The target is a DUF427 domain-containing protein. Its binding site is made mostly of loops, with a few strand residues, and presents several tryptophans among polar and charged side chains. The binder is an antibody Fv.

Target sequence: MAKAVWKGATLAESDRYEVVEGNVYFPPEALNQAYFQPSDTHTVCGWKGTASYYPIVVNGEVNRDAAWYYPDPKPAAANIKGYVAFWRGVQVTR

Starting design: VH: QITLKESGPTLVKPTQTLTLTCTVSGFSVTDSNINWIRQPPGKALEWLGVIYLNDEKLYNAAFMSRLTITKDNSKNQVVLTMNNMDPVDTATYYCARQDGHGPLRYFDYWGQGTLVTVSS VL: DIQMTQSPSSLSASVGDRVTITCKASQDISEVPAWYQQKPGKAPKLLIYDTSKRHTGVPDRFSGSGYGTDFTFTISSLQPEDIATYFCQQGQTAPFTFGQGTKLEIK

Folding the sequences together gives this model.
């Protein structure tokens, strides 16, 4: 069971997840959608593809771009298509 | 203990090919992204390229025409090959591990570096 | 390519002083660059990553901050062993680029 928590809020919880480069990637259906907002931020990984981001909002507090995902990954990262990983102080346990 | 060590020739003539070997210990090249970075005397560091855990490569466009990075999993080594060396390529060459945690790229462990001088 | 410009290029300070080094990116980067320490004849050591996180074994007198294009590295109380060159690095977009460095000396 993997779990992502920030400011006491459970952002994602799932018994299905992938681990890539030490990062836990949660399936999109495991997200508590109320905490996620859209972002225009994009970055490029040489082997995974273009990452998109979500800001996280908990009780009016914003953690900018604290989650990332690959909506259209390169073939070597196909197993994490649409899966979401967390950084910037989000606590992830598994 | 995590370590990286560069080895190879310290003197190369112009037009010759440089080959440097990075030998790593305390982790596997099959689980890591290994980068080559150089520092010309008195100048800023220059990123040359990376070989990823899955053997894919990304090169700095400024060097891409003469740069090859390969690895030998059985020896836990990464090899830099740079063709057509010129005196401006005189630098200390480092291999470094790229931490994969998070979406950004930084280098958590570096080799000691090896100075390569390119002169007649 | 994203250019990283540091200031000052050199700095002289006393033991116990607060030291501040800045780094400017030529375009917006969404996260704080990494900061490295390099002593003469030695390889760089990672000090700060992911905004303000200290790498393993780095004393808490070292910190980083900033967002967008303007970033700051701080030593809260300078120690004799902190004599080194310090530089920033952006890891968002290849080619990954480094500041030219700031030499720090003790008065």
């Amino acid at each position: 069971m993997a779990k992502a928590v920030w400011k006491g809020a459970t952002l994602a919880e799932s018994d299905r997840y992938e681990v890539v480069e030490g990062n836990v990637y949660f399936p999109p259906e495991a997200l508590n959608q109320a905490y996620f907002q859209p972002s225009d931020t994009h970055t490029v990984c040489g082997w995974k593809g273009t990452a998109s981001y979500y800001p996280i909002v908990v009780n009016g507090e914003v953690n900018r771009d604290a989650a990332w995902y690959y909506p259209d990954p390169k073939p070597a990262a196909a197993n994490i298509k649409g899966y979401v990983a967390f950084w910037r102080g989000v606590q992830v346990t598994r | 203990q995590i370590t990286l060590k560069e080895s190879g020739p310290t003197l190369v003539k112009p037009t010759q090919t440089l080959t440097l070997t990075c030998t790593v210990s305390g982790f596997s090249v099959t689980d890591s992204n290994i980068n080559w970075i150089r520092q010309p005397p008195g100048k800023a560091l220059e990123w040359l390229g990376v070989i990823y855990l899955n053997d894919e490569k990304l090169y700095n466009a400024a060097f891409m025409s003469r740069l090859t990075i390969t690895k030998d999993n059985s020896k836990n080594q990464v090899v830099l090959t740079m063709n057509n060396m010129d005196p401006v390529d005189t630098a200390t060459y480092y291999c470094a591990r790229q931490d994969g945690h998070g979406p950004l790229r930084y280098f958590d462990y570096w080799g000691q570096g090896t100075l390569v001088t390119v002169s007649s | 390519d994203i250019q990283m410009t540091q200031s000052p290029s050199s700095l002289s300070a006393s033991v116990g002083d607060r030291v501040t080094i800045t780094c400017k990116a030529s375009q917006d980067i969404s996260e704080v660059p990494a900061w490295y320490q390099q002593k003469p004849g030695k390889a760089p050591k990672l000090l700060i990553y992911d905004t303000s996180k200290r790498h393993t074994g780095v004393p808490d007198r070292f910190s980083g901050s900033g967002y967008g294009t303007d970033f700051t590295f701080t030593i809260s109380s300078l120690q004799p062993e902190d004599i080194a060159t310090y530089f920033c690095q952006q890891g968002q977009t290849a080619p990954f680029t480094f500041g030219q460095g700031t030499k720090l000396e003790i008065k």

Binder residues are marked VH or VL and numbered sequentially along each chain, not by an antibody scheme; unmarked residues belong to the target. Each variant is built on the best design so far, the incumbent, and compared with it. All structures and changes in binding are computed rather than measured.

## Variant 1

If VH Pro103Phe is introduced, the predicted verdict is a large impairment of binding. The proline, in CDR-H3, nestles against Tyr53, Trp68 and Trp87. With phenylalanine, the complex cannot be modelled reliably, so the new contacts are unknown. The larger ring may simply not fit this aromatic cluster.

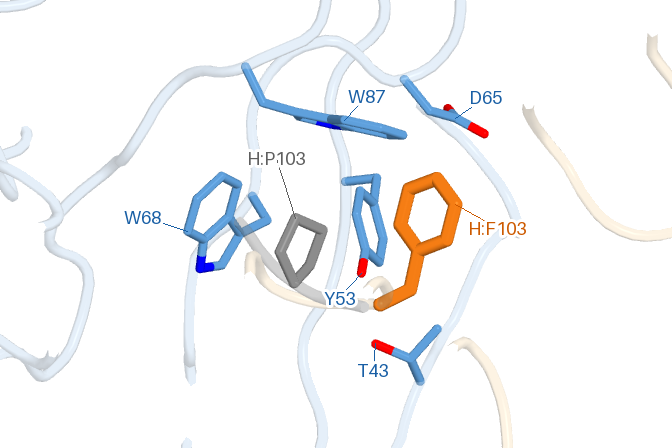
VH Pro103Phe is shown near Tyr53, Trp68 and Trp87, with the old side chain gray, the new one orange and target residues blue. Dashes in these pictures mark polar contacts in a single prediction; the discussion ignores those that don't recur across predictions.

## Variant 2

With VH Asn33Ser, predicted binding holds about steady. The CDR-H1 asparagine hydrogen-bonds to Glu21, whereas the shorter serine makes no lasting contact. That bond seems to be worth little, perhaps because water can replace it. The incumbent keeps its asparagine.

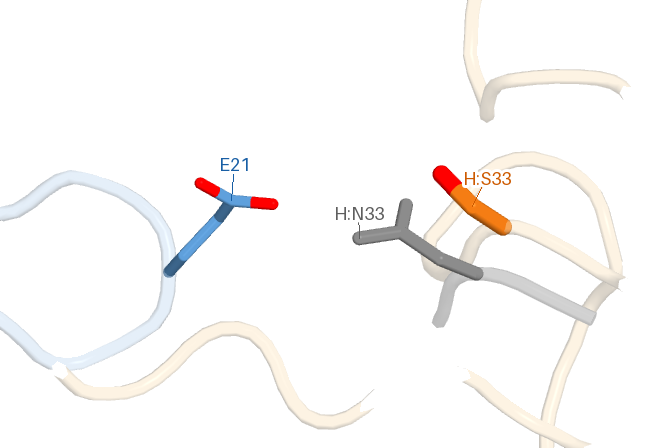
VH Asn33Ser is shown with Glu21.

## Variant 3

VH Arg105Ala, within CDR-H3, is predicted to favor binding strongly. Arginine rests against Cys45 but also holds its positive charge close to Lys48. Alanine has no persistent contact with the target, so relief from repulsion probably outweighs the lost packing. This variant becomes the incumbent.

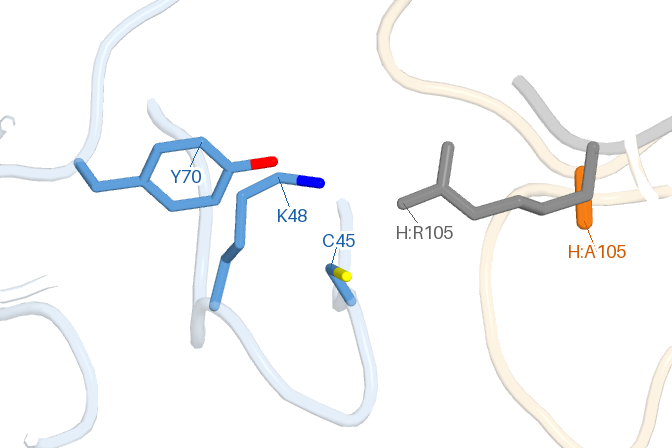
VH Arg105Ala is shown with Cys45, Lys48 and Tyr70.

## Variant 4

If VH Tyr52His + VL Asp50Leu + VL Thr51Val is introduced, binding is expected to suffer greatly. In CDR-H2, histidine still lies against Gly46 and Trp47 but lacks the tyrosine's hydrogen bond to the Gly46 backbone. In CDR-L2, leucine retains the aspartate's contact with Trp87, while valine loses the threonine's glancing contact with Arg88. The missing bond is a plausible cause, but the three effects cannot be separated.

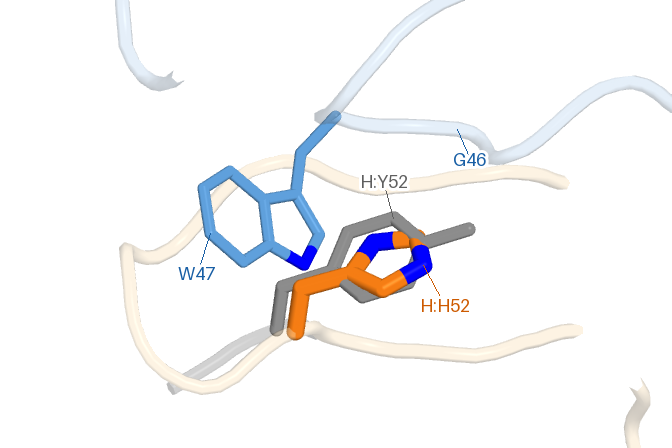
VH Tyr52His is shown with Gly46 and Trp47.

## Variant 5

With VH Gly100Asp, computed binding deteriorates relative to the incumbent. The backbone of this CDR-H3 residue still hydrogen-bonds to Asn23. Elsewhere, VL Asp50 gains a salt bridge to Arg88, and VL Glu31 loses contact with Trp87. This exchange does not clearly explain the decline, although a new negative charge in the vicinity of Glu21 may be unfavorable.

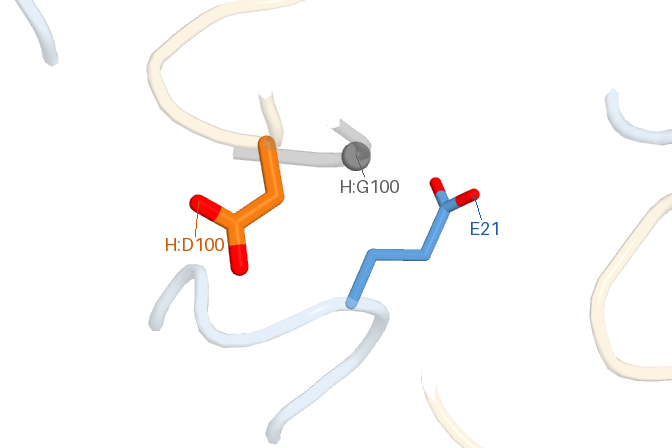
VH Gly100Asp is shown with Glu21.

## Variant 6

VH Leu53Pro + VH Tyr106Phe + VL Asp50Thr, spread over three binding loops, is predicted to disfavor binding strongly. Proline gives up the leucine's contacts with Glu21 and Trp47. Its neighbor VH Tyr52 loses both its hydrogen bond and its packing with Gly46, which VH Leu58 now touches.

VH position 106 has no stable contact before or after, and VL position 50 still meets Trp87. Distortion of CDR-H2 by proline is therefore a likely explanation, though this mutation is not tested alone.

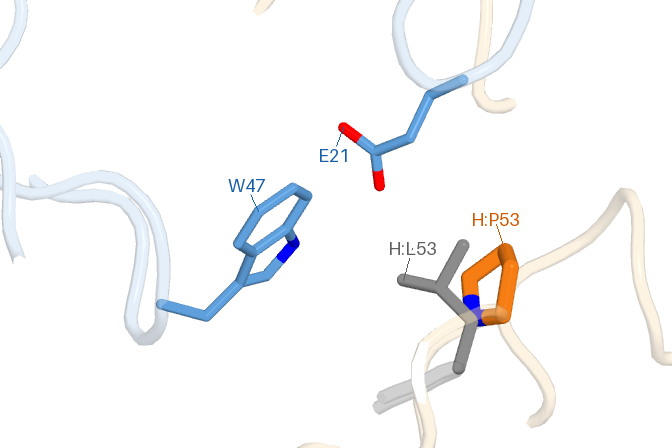
VH Leu53Pro is shown with Glu21 and Trp47.

## Variant 7

If VH Pro103Ser is introduced, the computed result is a large loss of binding. No dependable structure emerges to show what replaces the contacts with Tyr53, Trp68 and Trp87. Since a small polar residue and a large aromatic one both fare badly, the cluster appears to prefer proline's compact nonpolar ring, its restraint on the backbone, or both.

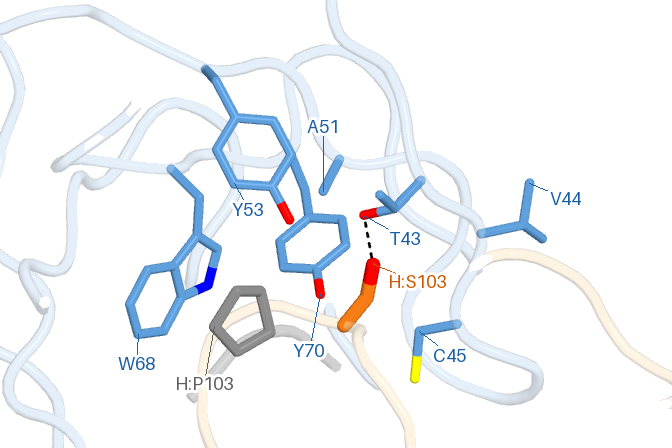
VH Pro103Ser is shown with target residues including Tyr53, Trp68 and Tyr70.

## Variant 8

With VH Tyr52Phe + VH Pro103Phe + VL Gln92Tyr, predicted binding falls far below the incumbent's. Originally, the tyrosine meets Gly46 and Trp47, the proline the aromatic cluster, and the CDR-L3 glutamine Thr43. The variant's placement is too uncertain to assign new contacts. VH Pro103Phe is very damaging alone, so little can be learned about its companions.

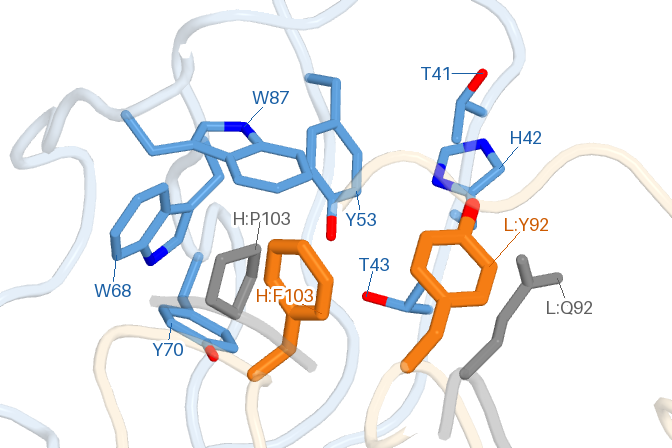
VH Pro103Phe + VL Gln92Tyr is shown with target residues including Thr43, Tyr53, Trp68 and Trp87.

## Variant 9

VH Leu53Phe, within CDR-H2, favors binding in the prediction. Phenylalanine touches the same partners as leucine, Glu21 and Trp47. The gain presumably comes from a better fit, since a broad aromatic ring can cover more of a tryptophan's surface. The mutation joins VH Arg105Ala in the incumbent.

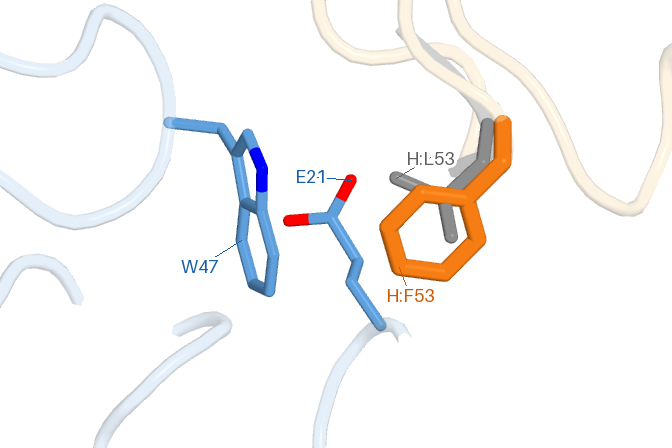
VH Leu53Phe is shown with Glu21 and Trp47.

## Variant 10

If VH Tyr52Leu + VH Gly100His + VL Asp50Val is introduced, severe impairment of binding is predicted. In the incumbent, the tyrosine engages Gly46 and Trp47, the glycine backbone bonds to Asn23, and the aspartate leans on Trp87. With all three patches altered, the binder cannot be placed with confidence, and no single mutation can be blamed.

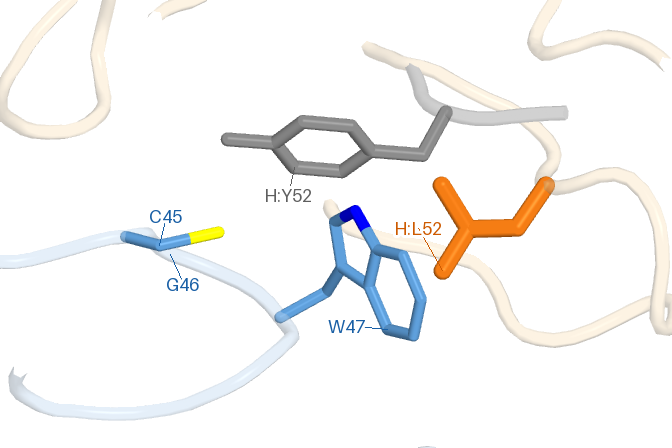
VH Tyr52Leu is shown with Cys45, Gly46 and Trp47.

## Variant 11

With VH Phe53Ile, modelled binding deteriorates sharply. Isoleucine still reaches Glu21 and Trp47, but the binder shifts on the target, and a new salt bridge from VL Asp50 to Arg88 does not compensate. Leucine, phenylalanine and isoleucine are all hydrophobic, so shape probably decides: a side chain branched close to the backbone may fit less well than a flat ring.

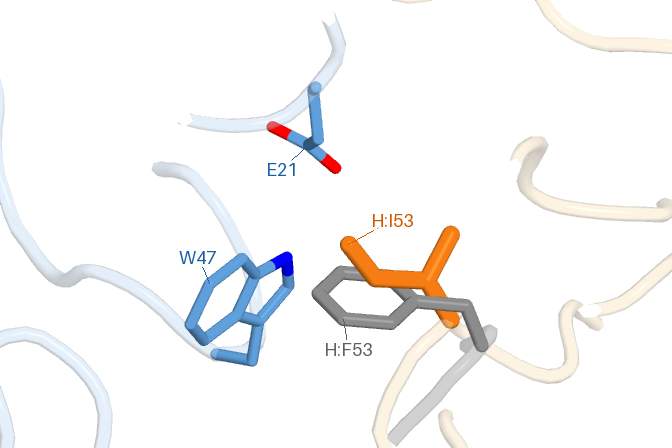
VH Phe53Ile is shown with Glu21 and Trp47.

## Variant 12

VH Tyr52Phe + VH Gly102Ala + VL Glu31Gly, all within the binding region, is expected to disfavor binding heavily. Phenylalanine stays against Gly46 and Trp47 but has no hydroxyl to bond to the Gly46 backbone. Alanine touches Trp87 but loses the glycine's backbone hydrogen bond to Asn23.

In CDR-L1, removing the glutamate relieves a possible repulsion from Asp65, at the price of a Trp87 contact and a salt bridge to Arg88, which pairs with VL Asp50 instead. Any of these losses could contribute.

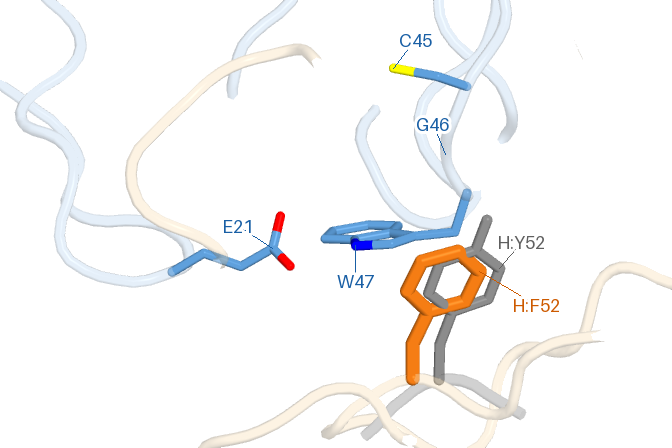
VH Tyr52Phe is shown with Glu21, Cys45, Gly46 and Trp47.

## Variant 13

If VH Tyr52Glu is introduced, predicted binding is greatly impaired. Glutamate touches Trp47 and hydrogen-bonds to it, but loses the tyrosine's bond and packing with Gly46. Other contacts also disappear: VH Leu104 with Thr43, VL Ser30 with Thr41, and the backbone hydrogen bond between VL Gln92 and Val44. This single mutation suggests that the tyrosine helps seat the binder along that whole target loop.

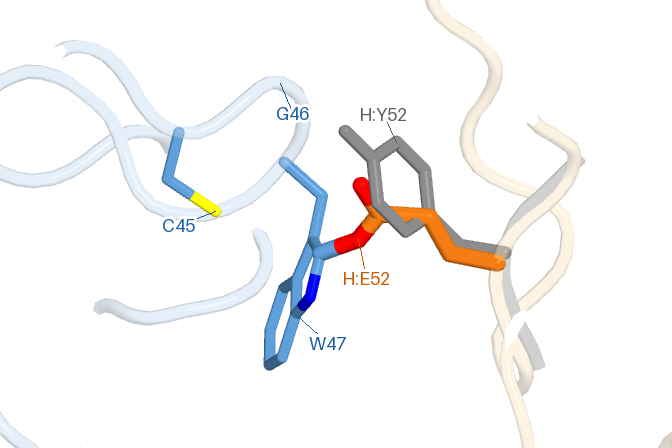
VH Tyr52Glu is shown with Cys45, Gly46 and Trp47.

## Variant 14

With VH Val29Leu + VL Thr51Asp + VL Gln92Ala, computed binding improves over the incumbent. At VL position 51, threonine touches and hydrogen-bonds to Arg88; aspartate forms a salt bridge with it and lies against both Arg88 and Trp87. Alanine preserves the glutamine's contact with Thr43 and its bond to Val44, which joins two backbones and needs no polar side chain.

VH position 29 makes no regular contact in either form, and VL Ser30 loses touch with Thr41. The new charge pair is the likeliest source of the gain, although no variant isolates it. All three mutations are carried forward.

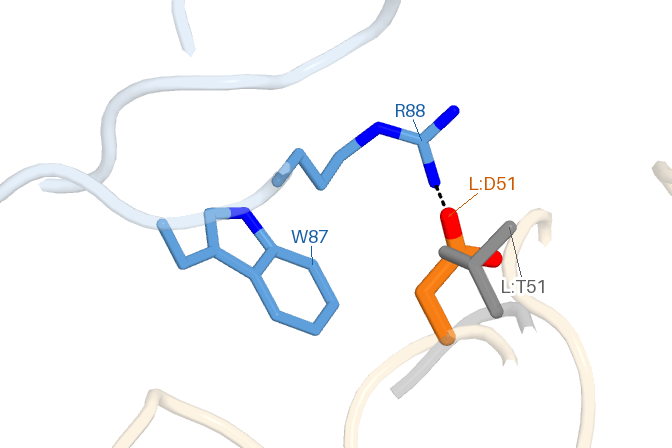
VL Thr51Asp is shown with Trp87 and Arg88.

## Variant 15

VH Leu58Asn, within CDR-H2, has a roughly neutral influence on predicted binding. Leucine only grazes Gly46 and asparagine makes fuller contact, but VL Ala92 parts from Thr43. These small changes may offset each other, and the incumbent stands.

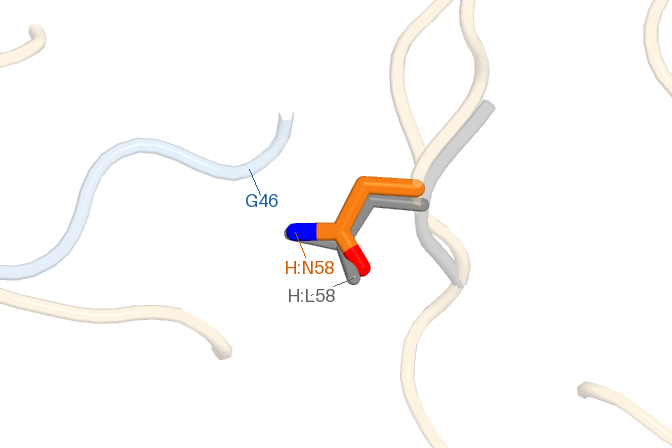
VH Leu58Asn is shown with Gly46.

## The resulting design

The best design is variant 14, which carries VH Val29Leu + VH Leu53Phe + VH Arg105Ala + VL Thr51Asp + VL Gln92Ala. It is predicted to bind far better than the starting design, and its interface is modelled with confidence.

Final design: VH: QITLKESGPTLVKPTQTLTLTCTVSGFSLTDSNINWIRQPPGKALEWLGVIYFNDEKLYNAAFMSRLTITKDNSKNQVVLTMNNMDPVDTATYYCARQDGHGPLAYFDYWGQGTLVTVSS VL: DIQMTQSPSSLSASVGDRVTITCKASQDISEVPAWYQQKPGKAPKLLIYDDSKRHTGVPDRFSGSGYGTDFTFTISSLQPEDIATYFCQQGATAPFTFGQGTKLEIK

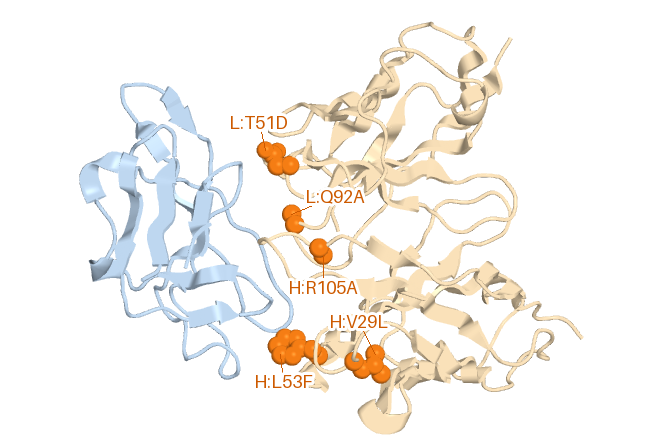
The whole final complex is shown with the target pale blue, the binder pale orange and side chains that differ from the start as orange spheres.

Around Trp47, the predictions favor two aromatic side chains: VH Tyr52, whose hydroxyl also reaches the Gly46 backbone, and VH Phe53. Against Tyr53, Trp68 and Trp87 they favor the compact VH Pro103, with VH Leu104 alongside and the backbones of VH Gly100 and VH Gly102 bonded to Asn23. Acidic residues at VL positions 31 and 51 appear to suit Arg88, though that evidence comes from combined mutations. There is more latitude at VH positions 33 and 58, which tolerate serine and asparagine respectively.

The predictions argue against arginine at VH position 105 near Lys48, where small, neutral alanine does much better, and against aspartate at VH position 100. They also discourage replacing VH Tyr52 or VH Pro103, and placing isoleucine, or probably proline, at VH position 53.